# A nanobody against ribosome-binding factor A

Ribosome-binding factor A is a bacterial protein that helps the small ribosomal subunit mature. The target here came from an Omnitrophica bacterium, and the binder was a 119-residue nanobody.

Target sequence: MSLRSEKVAQWLKEEVSKIIHDEIKDPRIGFLTISKVEISADLRFAKIYYSILGTEEQKKNAQQGLKSAYKYIRRLLGERLKIKFTPDICFKLDKSCEYSMRMNELFEKIKQDRLQQEKKGKDHDQAANT

Starting nanobody: QVQLVESGGGLVQAGGSLRLSCAASGSGIRIKFMGWYRQAPGKQRELVAAINKFGGTYYADSVKGRFTISRDNAKNTVYLQMNSLKPGDTAVYYCNLNAFGGSYEGFYWGQGTQVTVSS

Backbone model:
Amino acid sequence: MSLRSEKVAQWLKEEVSKIIHDEIKDPRIGFLTISKVEISADLRFAKIYYSILGTEEQKKNAQQGLKSAYKYIRRLLGERLKIKFTPDICFKLDKSCEYSMRMNELFEKIKQDRLQQEKKGKDHDQAANT
Amino acid sequence: QVQLVESGGGLVQAGGSLRLSCAASGSGIRIKFMGWYRQAPGKQRELVAAINKFGGTYYADSVKGRFTISRDNAKNTVYLQMNSLKPGDTAVYYCNLNAFGGSYEGFYWGQGTQVTVSS
């Protein structure tokens, strides 16, 4: 994937996440998270992978909510992207990483970073900054 | 910079109740959902309950019917009412928050509060 493709994929990930969080009022997607974006080399097609916290019924309902919001999401992306064309998008359930496993990984990283900050805090008055 | 302030842990007899609370503070945070994880000694952390901005909830099977999560959106505060407590509920309970953007993909944890259920 080229550097340009990587930048567009990251932009799409961020903007779709913003749209879902800020613009979609459908309660069925309240536990939906965008996990990654893959974009074609010509930038005309994007796969947007998502994960959902919840029961199987809640996951099914979230998929329905996302499907019903598809046209609105694509329209907002087109308004925000400010390039020649908006990529065609499709949403795919991310089966490669369970939400709970991802959260455990992040938990461990935060724990490790806190331990390092505590060691630095003995020598510096930094722990409460920022 | 997000701070999570947890309270309400402690020691309680089996069959008793506790109410945990966790307040999130920090400028510009946009919370997607909040929840509680717990970790007993020698075990993996498990998601206990979560609540999103629409009031939708999730509960682990082991606590369903006994625990109730709720949220005060104006205060960015989440509560966990724990009823009919069992010794198996003994764990450190961590408040978590998932926000848009920020460090760690918007994922934040409290320091944890100990809950101990005696027989």
């Amino acid at each position: 994937m080229s550097l340009r493709s990587e930048k567009v994929a990251q932009w799409l990930k961020e903007e779709v996440s913003k749209i879902i969080h800020d613009e979609i009022k459908d309660p069925r997607i309240g536990f939906l998270t965008i996990s990654k974006v893959e974009i074609s080399a010509d930038l005309r097609f994007a796969k947007i992978y998502y994960s959902i916290l919840g029961t199987e019924e809640q996951k099914k309902n979230a998929q329905q909510g996302l499907k019903s919001a598809y046209k609105y999401i694509r329209r907002l992306l087109g308004e925000r992207l400010k390039i020649k064309f908006t990529p065609d998008i499709c949403f795919k359930l991310d089966k490669s990483c369970e939400y709970s496993m991802r959260m455990n990984e992040l938990f461990e990283k935060i724990k490790q970073d806190r331990l390092q900050q505590e060691k630095k805090g003995k020598d510096h008055d930094q722990a409460a900054n920022t | 910079q997000v701070q999570l302030v947890e309270s309400g842990g402690g020691l309680v007899q089996a069959g008793g109740s506790l109410r945990l609370s966790c307040a999130a503070s920090g400028s510009g945070i946009r919370i997607k959902f909040m929840g509680w994880y717990r970790q007993a000694p020698g075990k993996q952390r498990e998601l206990v309950a979560a609540i999103n901005k629409f009031g939708g909830t999730y509960y682990a099977d082991s606590v369903k019917g006994r625990f109730t999560i709720s949220r005060d959106n104006a205060k960015n505060t989440v509560y966990l009412q724990m009823n009919s407590l069992k010794p198996g509920d003994t764990a450190v309970y961590y408040c978590n928050l998932n926000a848009f953007g920020g460090s760690y993909e918007g994922f934040y944890w409290g320091q944890g509060t100990q809950v101990t259920v005696s027989s």

The site centred on the target's helix from S17 to D22, the following loop through P27, G30 and F31, and the strand holding L32 and T33. Target L53 to Q58 formed one flank, and a helix bearing M103 and F107 lay against the nanobody's framework. Numbering runs sequentially along each chain, without an antibody scheme, and every substitution was made in the binder. All structures and binding outcomes were predicted by computation, and none was measured.

## CDR1 and the base of CDR3

In round 1, F33->Y with F107->D appeared to leave predicted binding about the same. Binder Y33 kept the contact with target F31 and exchanged target Y99 for L53. Binder F107 had rested on target M103 and L106, whereas D107 touched M103 and hydrogen-bonded to Y99. New hydrogen bonds from binder K32 and N52 may have been offset by contacts lost at Y58 and W109. The starting nanobody remained the working design.

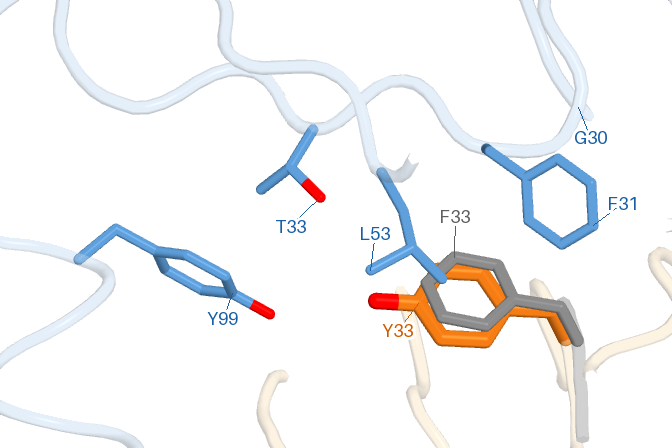
F33->Y near target F31, L53 and Y99, with the old side chain gray, the new one orange and target residues blue. In every panel, a dashed line is a polar contact in that particular model; some don't hold up in repeat predictions, and the text doesn't count them.

With K32->W and F107->D in round 2, the modelled complex seemed more tightly bound. Binder K32 had touched only target H21. W32 lay against target I20, H21 and G30 and hydrogen-bonded to the backbone of G30 and L32, while binder D107 made no lasting contact. Tryptophan offers both a broad nonpolar face and a hydrogen-bond donor, so it was the likelier contributor, although it was not tested alone. Both substitutions entered the working design.

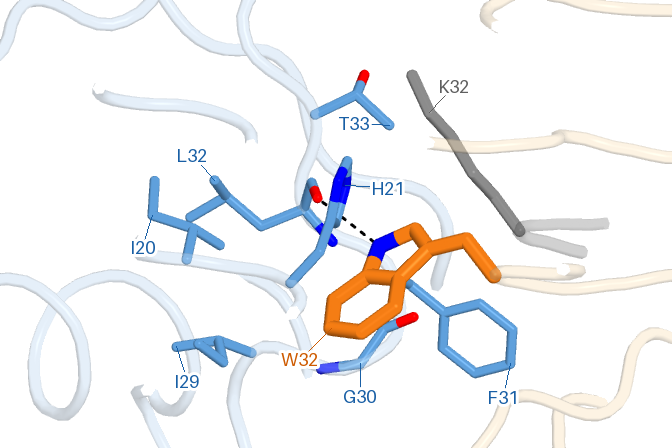
K32->W beside target I20, H21, G30 and L32.

## CDR2 and the target loop around G30

With A50->F, N52->M, K53->S and F100->I in round 3, the binder was predicted to hold the target far less avidly. No reliable pose emerged. In the working design, binder A50 and N52 sat against target F31, K53 bonded to the backbone of target H21, and F100 touched that same histidine. Larger residues may have crowded F31, but the four effects could not be separated.

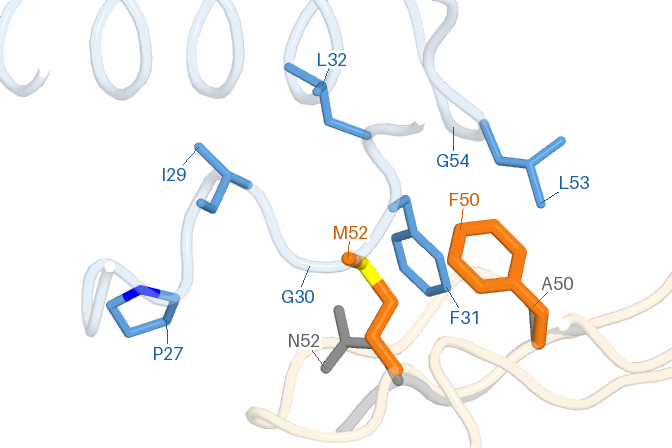
N52->M and A50->F near target G30 and F31, with the variant laid onto the earlier pose.

Round 4 tried W32->K with N52->D, and predicted binding went down sharply. The pose shifted, and the restored lysine reached only target H21, giving up the tryptophan's wider surface and backbone bonds. Binder D52 still touched target G30 and F31, but placed a charge against a largely nonpolar patch. Either change could have been costly.

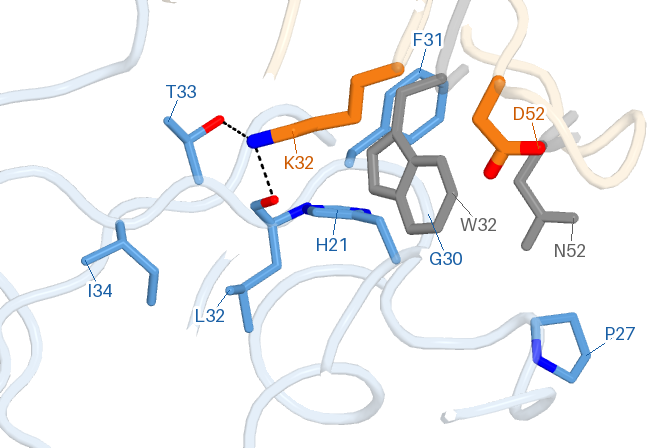
W32->K and N52->D near target H21, G30, F31 and L32.

Introducing N52->V and K53->R in round 5 brought a large decline in predicted binding. The nanobody could not be placed with confidence. Valine branches close to the backbone and lacks the amide that binder N52 presented to target G30 and F31. Arginine kept the charge of binder K53 but may have fitted poorly by the backbone of target H21.

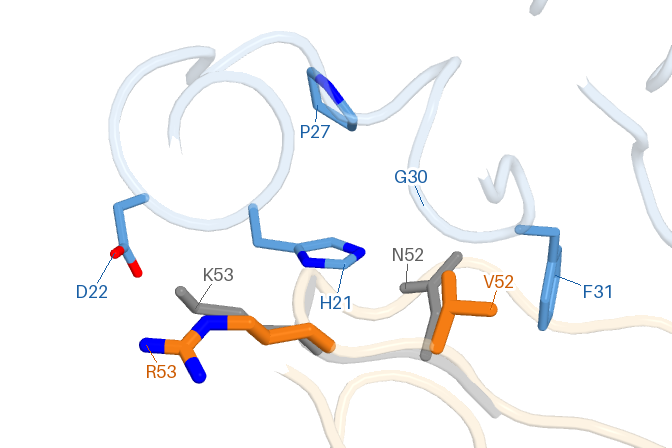
N52->V and K53->R near target H21, G30 and F31, with the variant laid onto the earlier pose.

## The aromatic side chains across the site

In round 6, F33->L with Y58->L appeared to impair predicted binding. Binder F33 had spanned target F31, T33 and L53, but leucine reached only F31. Binder Y58 had covered target G54 and T55, whereas L58 turned toward F31, L53 and G54. The backbone bond from binder T57 to target Q58 also vanished. Flat rings may have covered this surface better than branched chains.

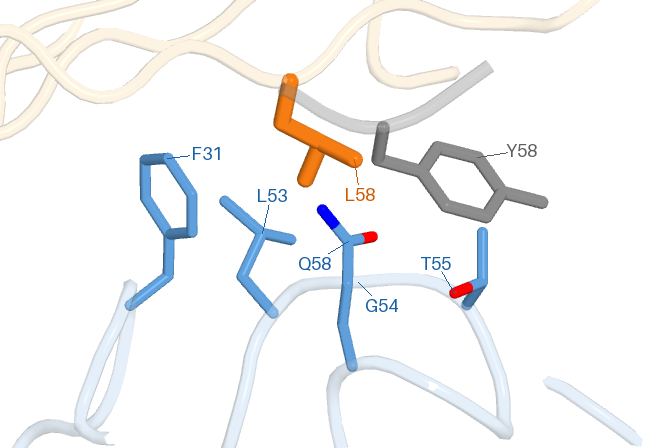
Y58->L among target F31, L53, G54, T55 and Q58.

With W32->E and F100->Y in round 7, the modelled complex seemed much more loosely bound. Binder E32 hydrogen-bonded to target H21 and T33 but abandoned I20, G30 and L32. Binder Y100 extended from target H21 to S17, K18 and D22, bonding to the last. These polar gains apparently did not replace the tryptophan, and binder E105 also came close to the like-charged target E14.

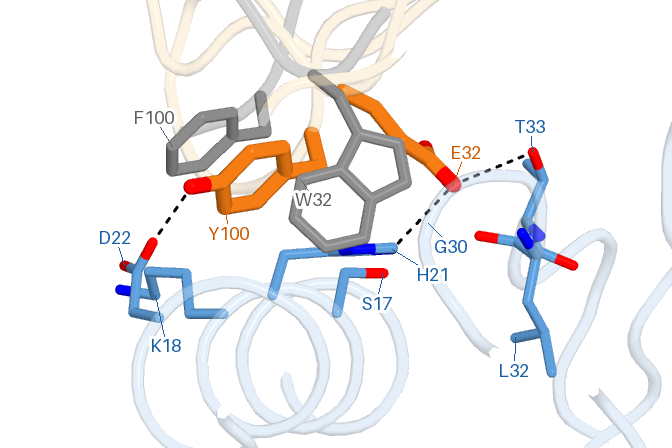
W32->E and F100->Y near target S17, K18, H21, D22 and T33.

With F54->L, Y58->N, N98->G and F100->M in round 8, the binder was expected to bind far less avidly. Binder L54 kept target K25 and P27 but lost G30. Binder N58 left target G54 and T55 for F31 and hydrogen bonds to L53 and Q58, while the T57 backbone bond disappeared. Binder M100 moved from target H21 to E14 and S17, and G98 lost a marginal contact with target T33. Removing three rings at once probably cost more than the new bonds returned.

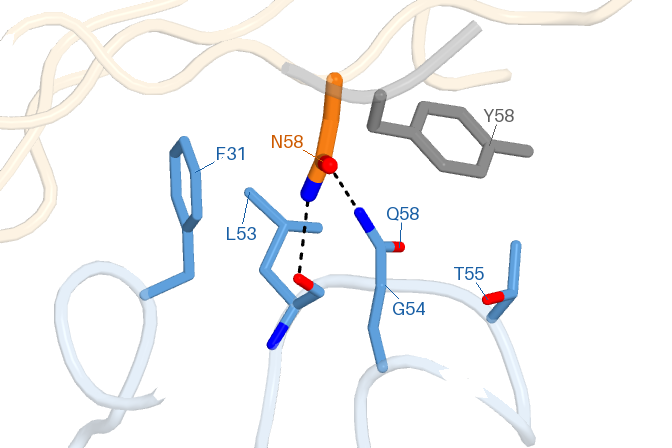
Y58->N near target F31, L53, G54, T55 and Q58.

For G56->H with F100->D in round 9, predicted binding fell steeply. Binder G56 had only grazed target F31, whereas H56 reached P27. Binder D100 still touched target H21, but its negative charge lay near D22, a plausible source of repulsion. The hydrogen bonds from binder W32 to target G30 and from binder T57 to target Q58 were also lost.

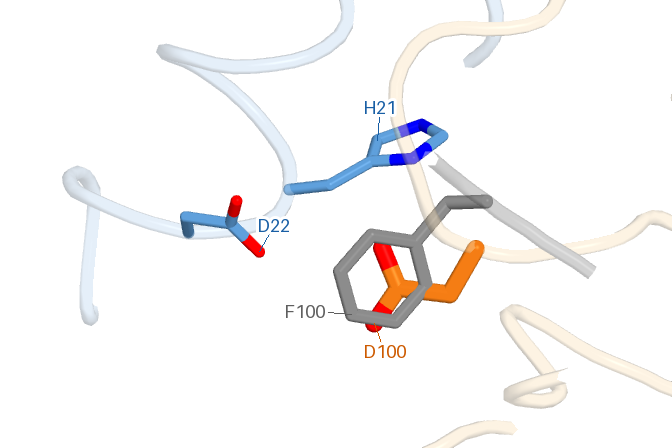
F100->D beside target H21 and D22.

Introducing F54->Y and G56->L in round 10 gave a decline in predicted binding. Binder Y54 left target K25, P27 and G30 to hydrogen-bond with the backbone of H21. Binder L56 settled against target G30 and F31, while W32 lost its hold on G30. Despite a new salt bridge from binder K53 to target D22, the added bulk seems to have disturbed the fit around the loop.

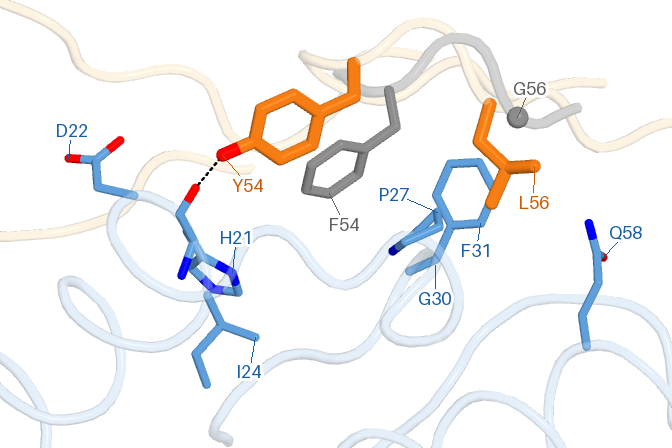
F54->Y and G56->L near target H21, P27, G30 and F31.

In round 11, W32->N, N52->Y, Y58->N and F100->Y appeared to impair predicted binding severely. The model gave no trustworthy arrangement, so new contacts could not be read. The set removed the rings that had covered target I20 and G30 and the G54–T55 stretch, and put a bulky one where asparagine had met target F31. No single cause could be assigned.

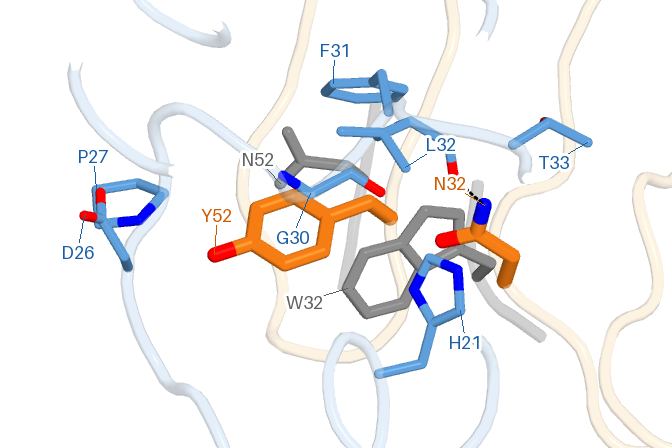
W32->N and N52->Y near target H21, G30, F31 and L32.

With W32->Y, F33->Y, T57->P and Y58->R in round 12, the modelled complex seemed more loosely bound. Binder Y32 bonded to target S17 and touched T33, reproducing none of the tryptophan's contacts, so an aromatic ring alone was apparently insufficient. Binder Y33 kept the phenylalanine's partners. P57, which has no backbone NH, lost the bond to target Q58. Binder R58 traded target G54 and T55 for F31, Q58 and the backbone of L53.

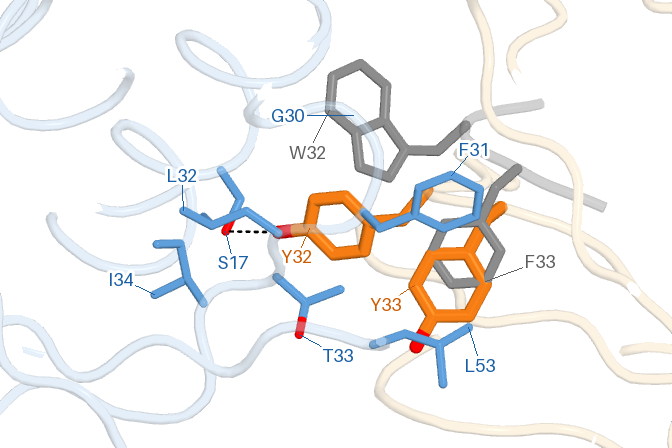
W32->Y and F33->Y near target S17, F31, T33 and L53.

## CDR3 and the helix bearing H21

With F33->Y, G101->I, Y104->R and E105->L in round 13, the binder was predicted to hold the target more avidly. Binder Y33 retained target F31 and L53 but lost T33. Positions 101 and 104 made no stable contact before or after, and 105 still only brushed target S17. Elsewhere, binder F100 extended to target S17 and K18, and binder R30 gained a hydrogen bond to H21. The substituted residues' own contacts did not explain the result, though a reshaped CDR3 might have. All four joined the working design.

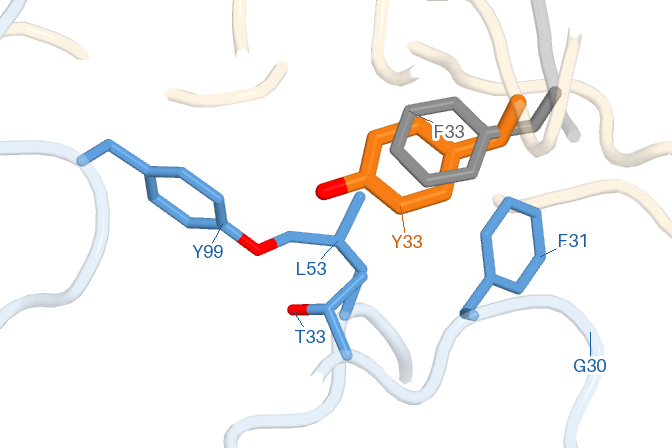
F33->Y near target F31, T33 and L53.

## CDR2 and the edges of the site

Round 14 paired N52->L with Y58->W, and predicted binding dropped greatly. No dependable pose was found. Binder N52 had fitted against target G30 and F31, and Y58 against G54 and T55. Both replacements were more hydrophobic and differently shaped, which suggested that extra nonpolar surface could not stand in for fit.

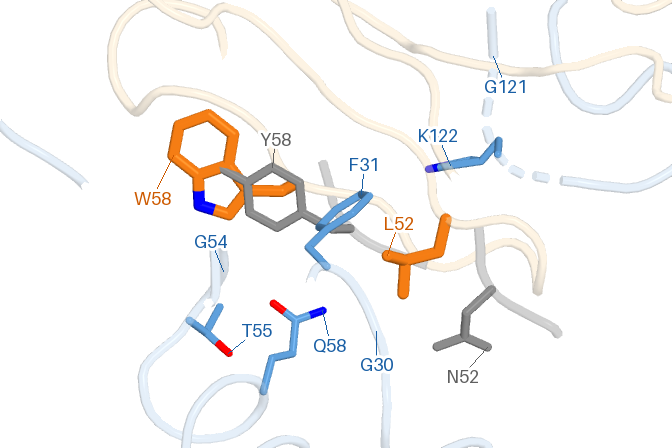
Y58->W and N52->L near target G30, F31, G54 and T55.

Introducing R30->E, K53->F, G56->S and D107->E in round 15 produced a large decline in predicted binding, with the binder's placement left uncertain. Binder R30 had hydrogen-bonded to target H21 and formed a salt bridge with D22, which glutamate would be expected to repel. Replacing binder K53 removed another positive charge near H21. Binder G56 and D107 had made little or no contact, but their part could not be excluded.

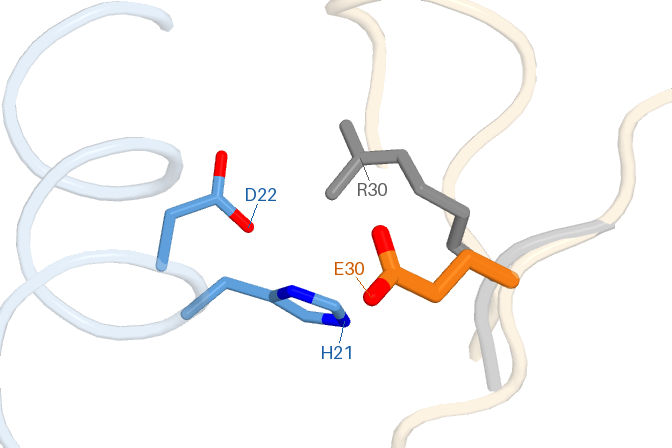
R30->E beside target H21 and D22, with the variant laid onto the earlier pose.

In round 16, N52->D, F54->Y, Y58->L and S103->R appeared to weaken predicted binding greatly. The pose moved, and binder W32, D52 and Y54 all lost contact with target G30, with Y54 also leaving K25. Binder L58 again gave up target T55 for F31 and L53. Binder position 103, formerly just grazing target K18, gained a salt bridge to E14, which apparently could not compensate for the looser grip on the loop.

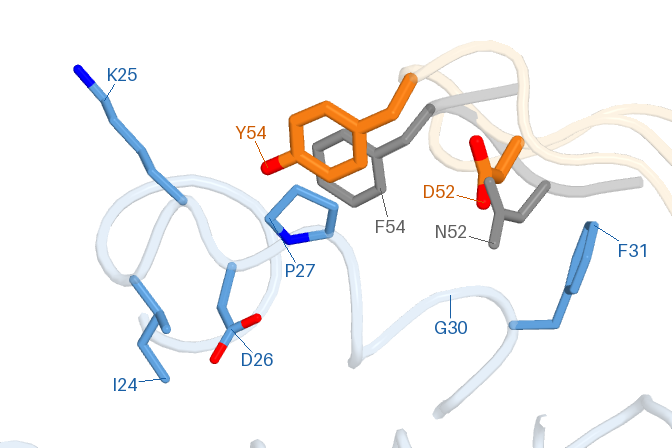
F54->Y and N52->D near target K25, D26, P27, G30 and F31.

With F54->H, Y58->P, F100->L and D107->N in round 17, the modelled complex seemed far more loosely bound. In a shifted pose, binder H54 bonded to the backbone of target H21 and kept only K25 of its former partners. Binder P58 left target G54 and T55 for F31, L100 retained only K18, and N107 merely skimmed T33. Binder W32 also lost target I20 and its bond to G30, suggesting that the surrounding rings had helped keep it seated.

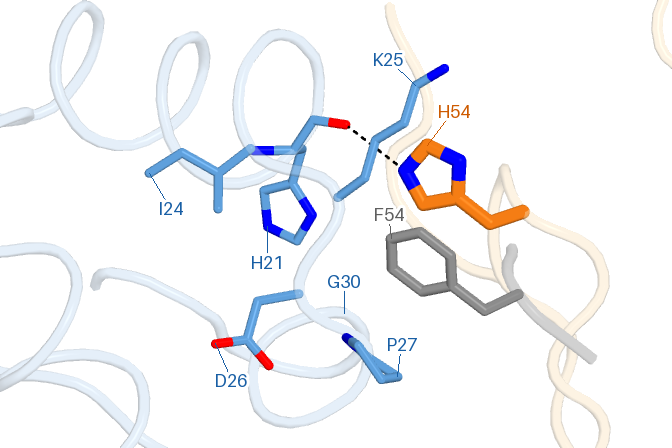
F54->H near target H21, K25, D26, P27 and G30.

## The interface as a whole

The best design was that of round 13, carrying K32->W, F33->Y, G101->I, Y104->R, E105->L and F107->D. Its interface was modelled with confidence, and its predicted binding was far better than the starting nanobody's.

Final nanobody: QVQLVESGGGLVQAGGSLRLSCAASGSGIRIWYMGWYRQAPGKQRELVAAINKFGGTYYADSVKGRFTISRDNAKNTVYLQMNSLKPGDTAVYYCNLNAFIGSRLGDYWGQGTQVTVSS

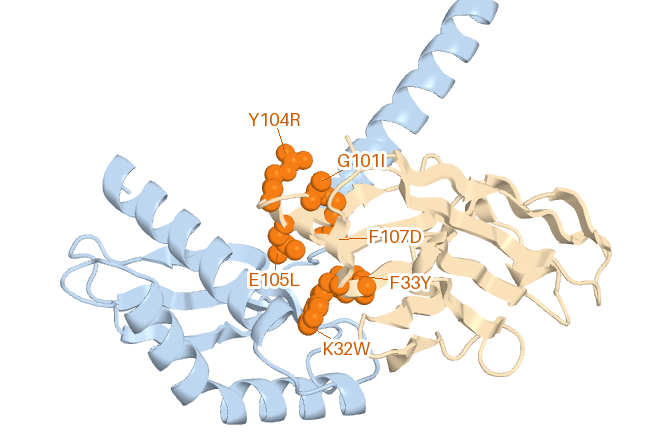
The final complex, with the target pale blue, the binder pale orange and side chains that differ from the start shown as orange spheres.

The predictions favored a tryptophan at binder position 32, covering target I20, H21 and G30 while bonding to the exposed backbone. Around it they favored rings: tyrosine or phenylalanine at 33 against target F31 and L53, F54 on the K25–G30 loop, Y58 over target G54 and T55, and F100 along S17, K18 and H21. Binder R30 supplied a positive partner for target D22, K53 and T57 made hydrogen bonds involving backbone, and compact A50, N52 and G56 lay beside target F31. In the framework, L47 met target L53, and R45 and Y94 met target F107.

The predictions disfavored negative charge near target D22, added bulk beside target G30 and F31, and exchanging well-seated rings for extra hydrogen bonds. Every variant that replaced binder N52 fared far worse. Because substitutions always came in groups, these preferences remained inferences about individual positions.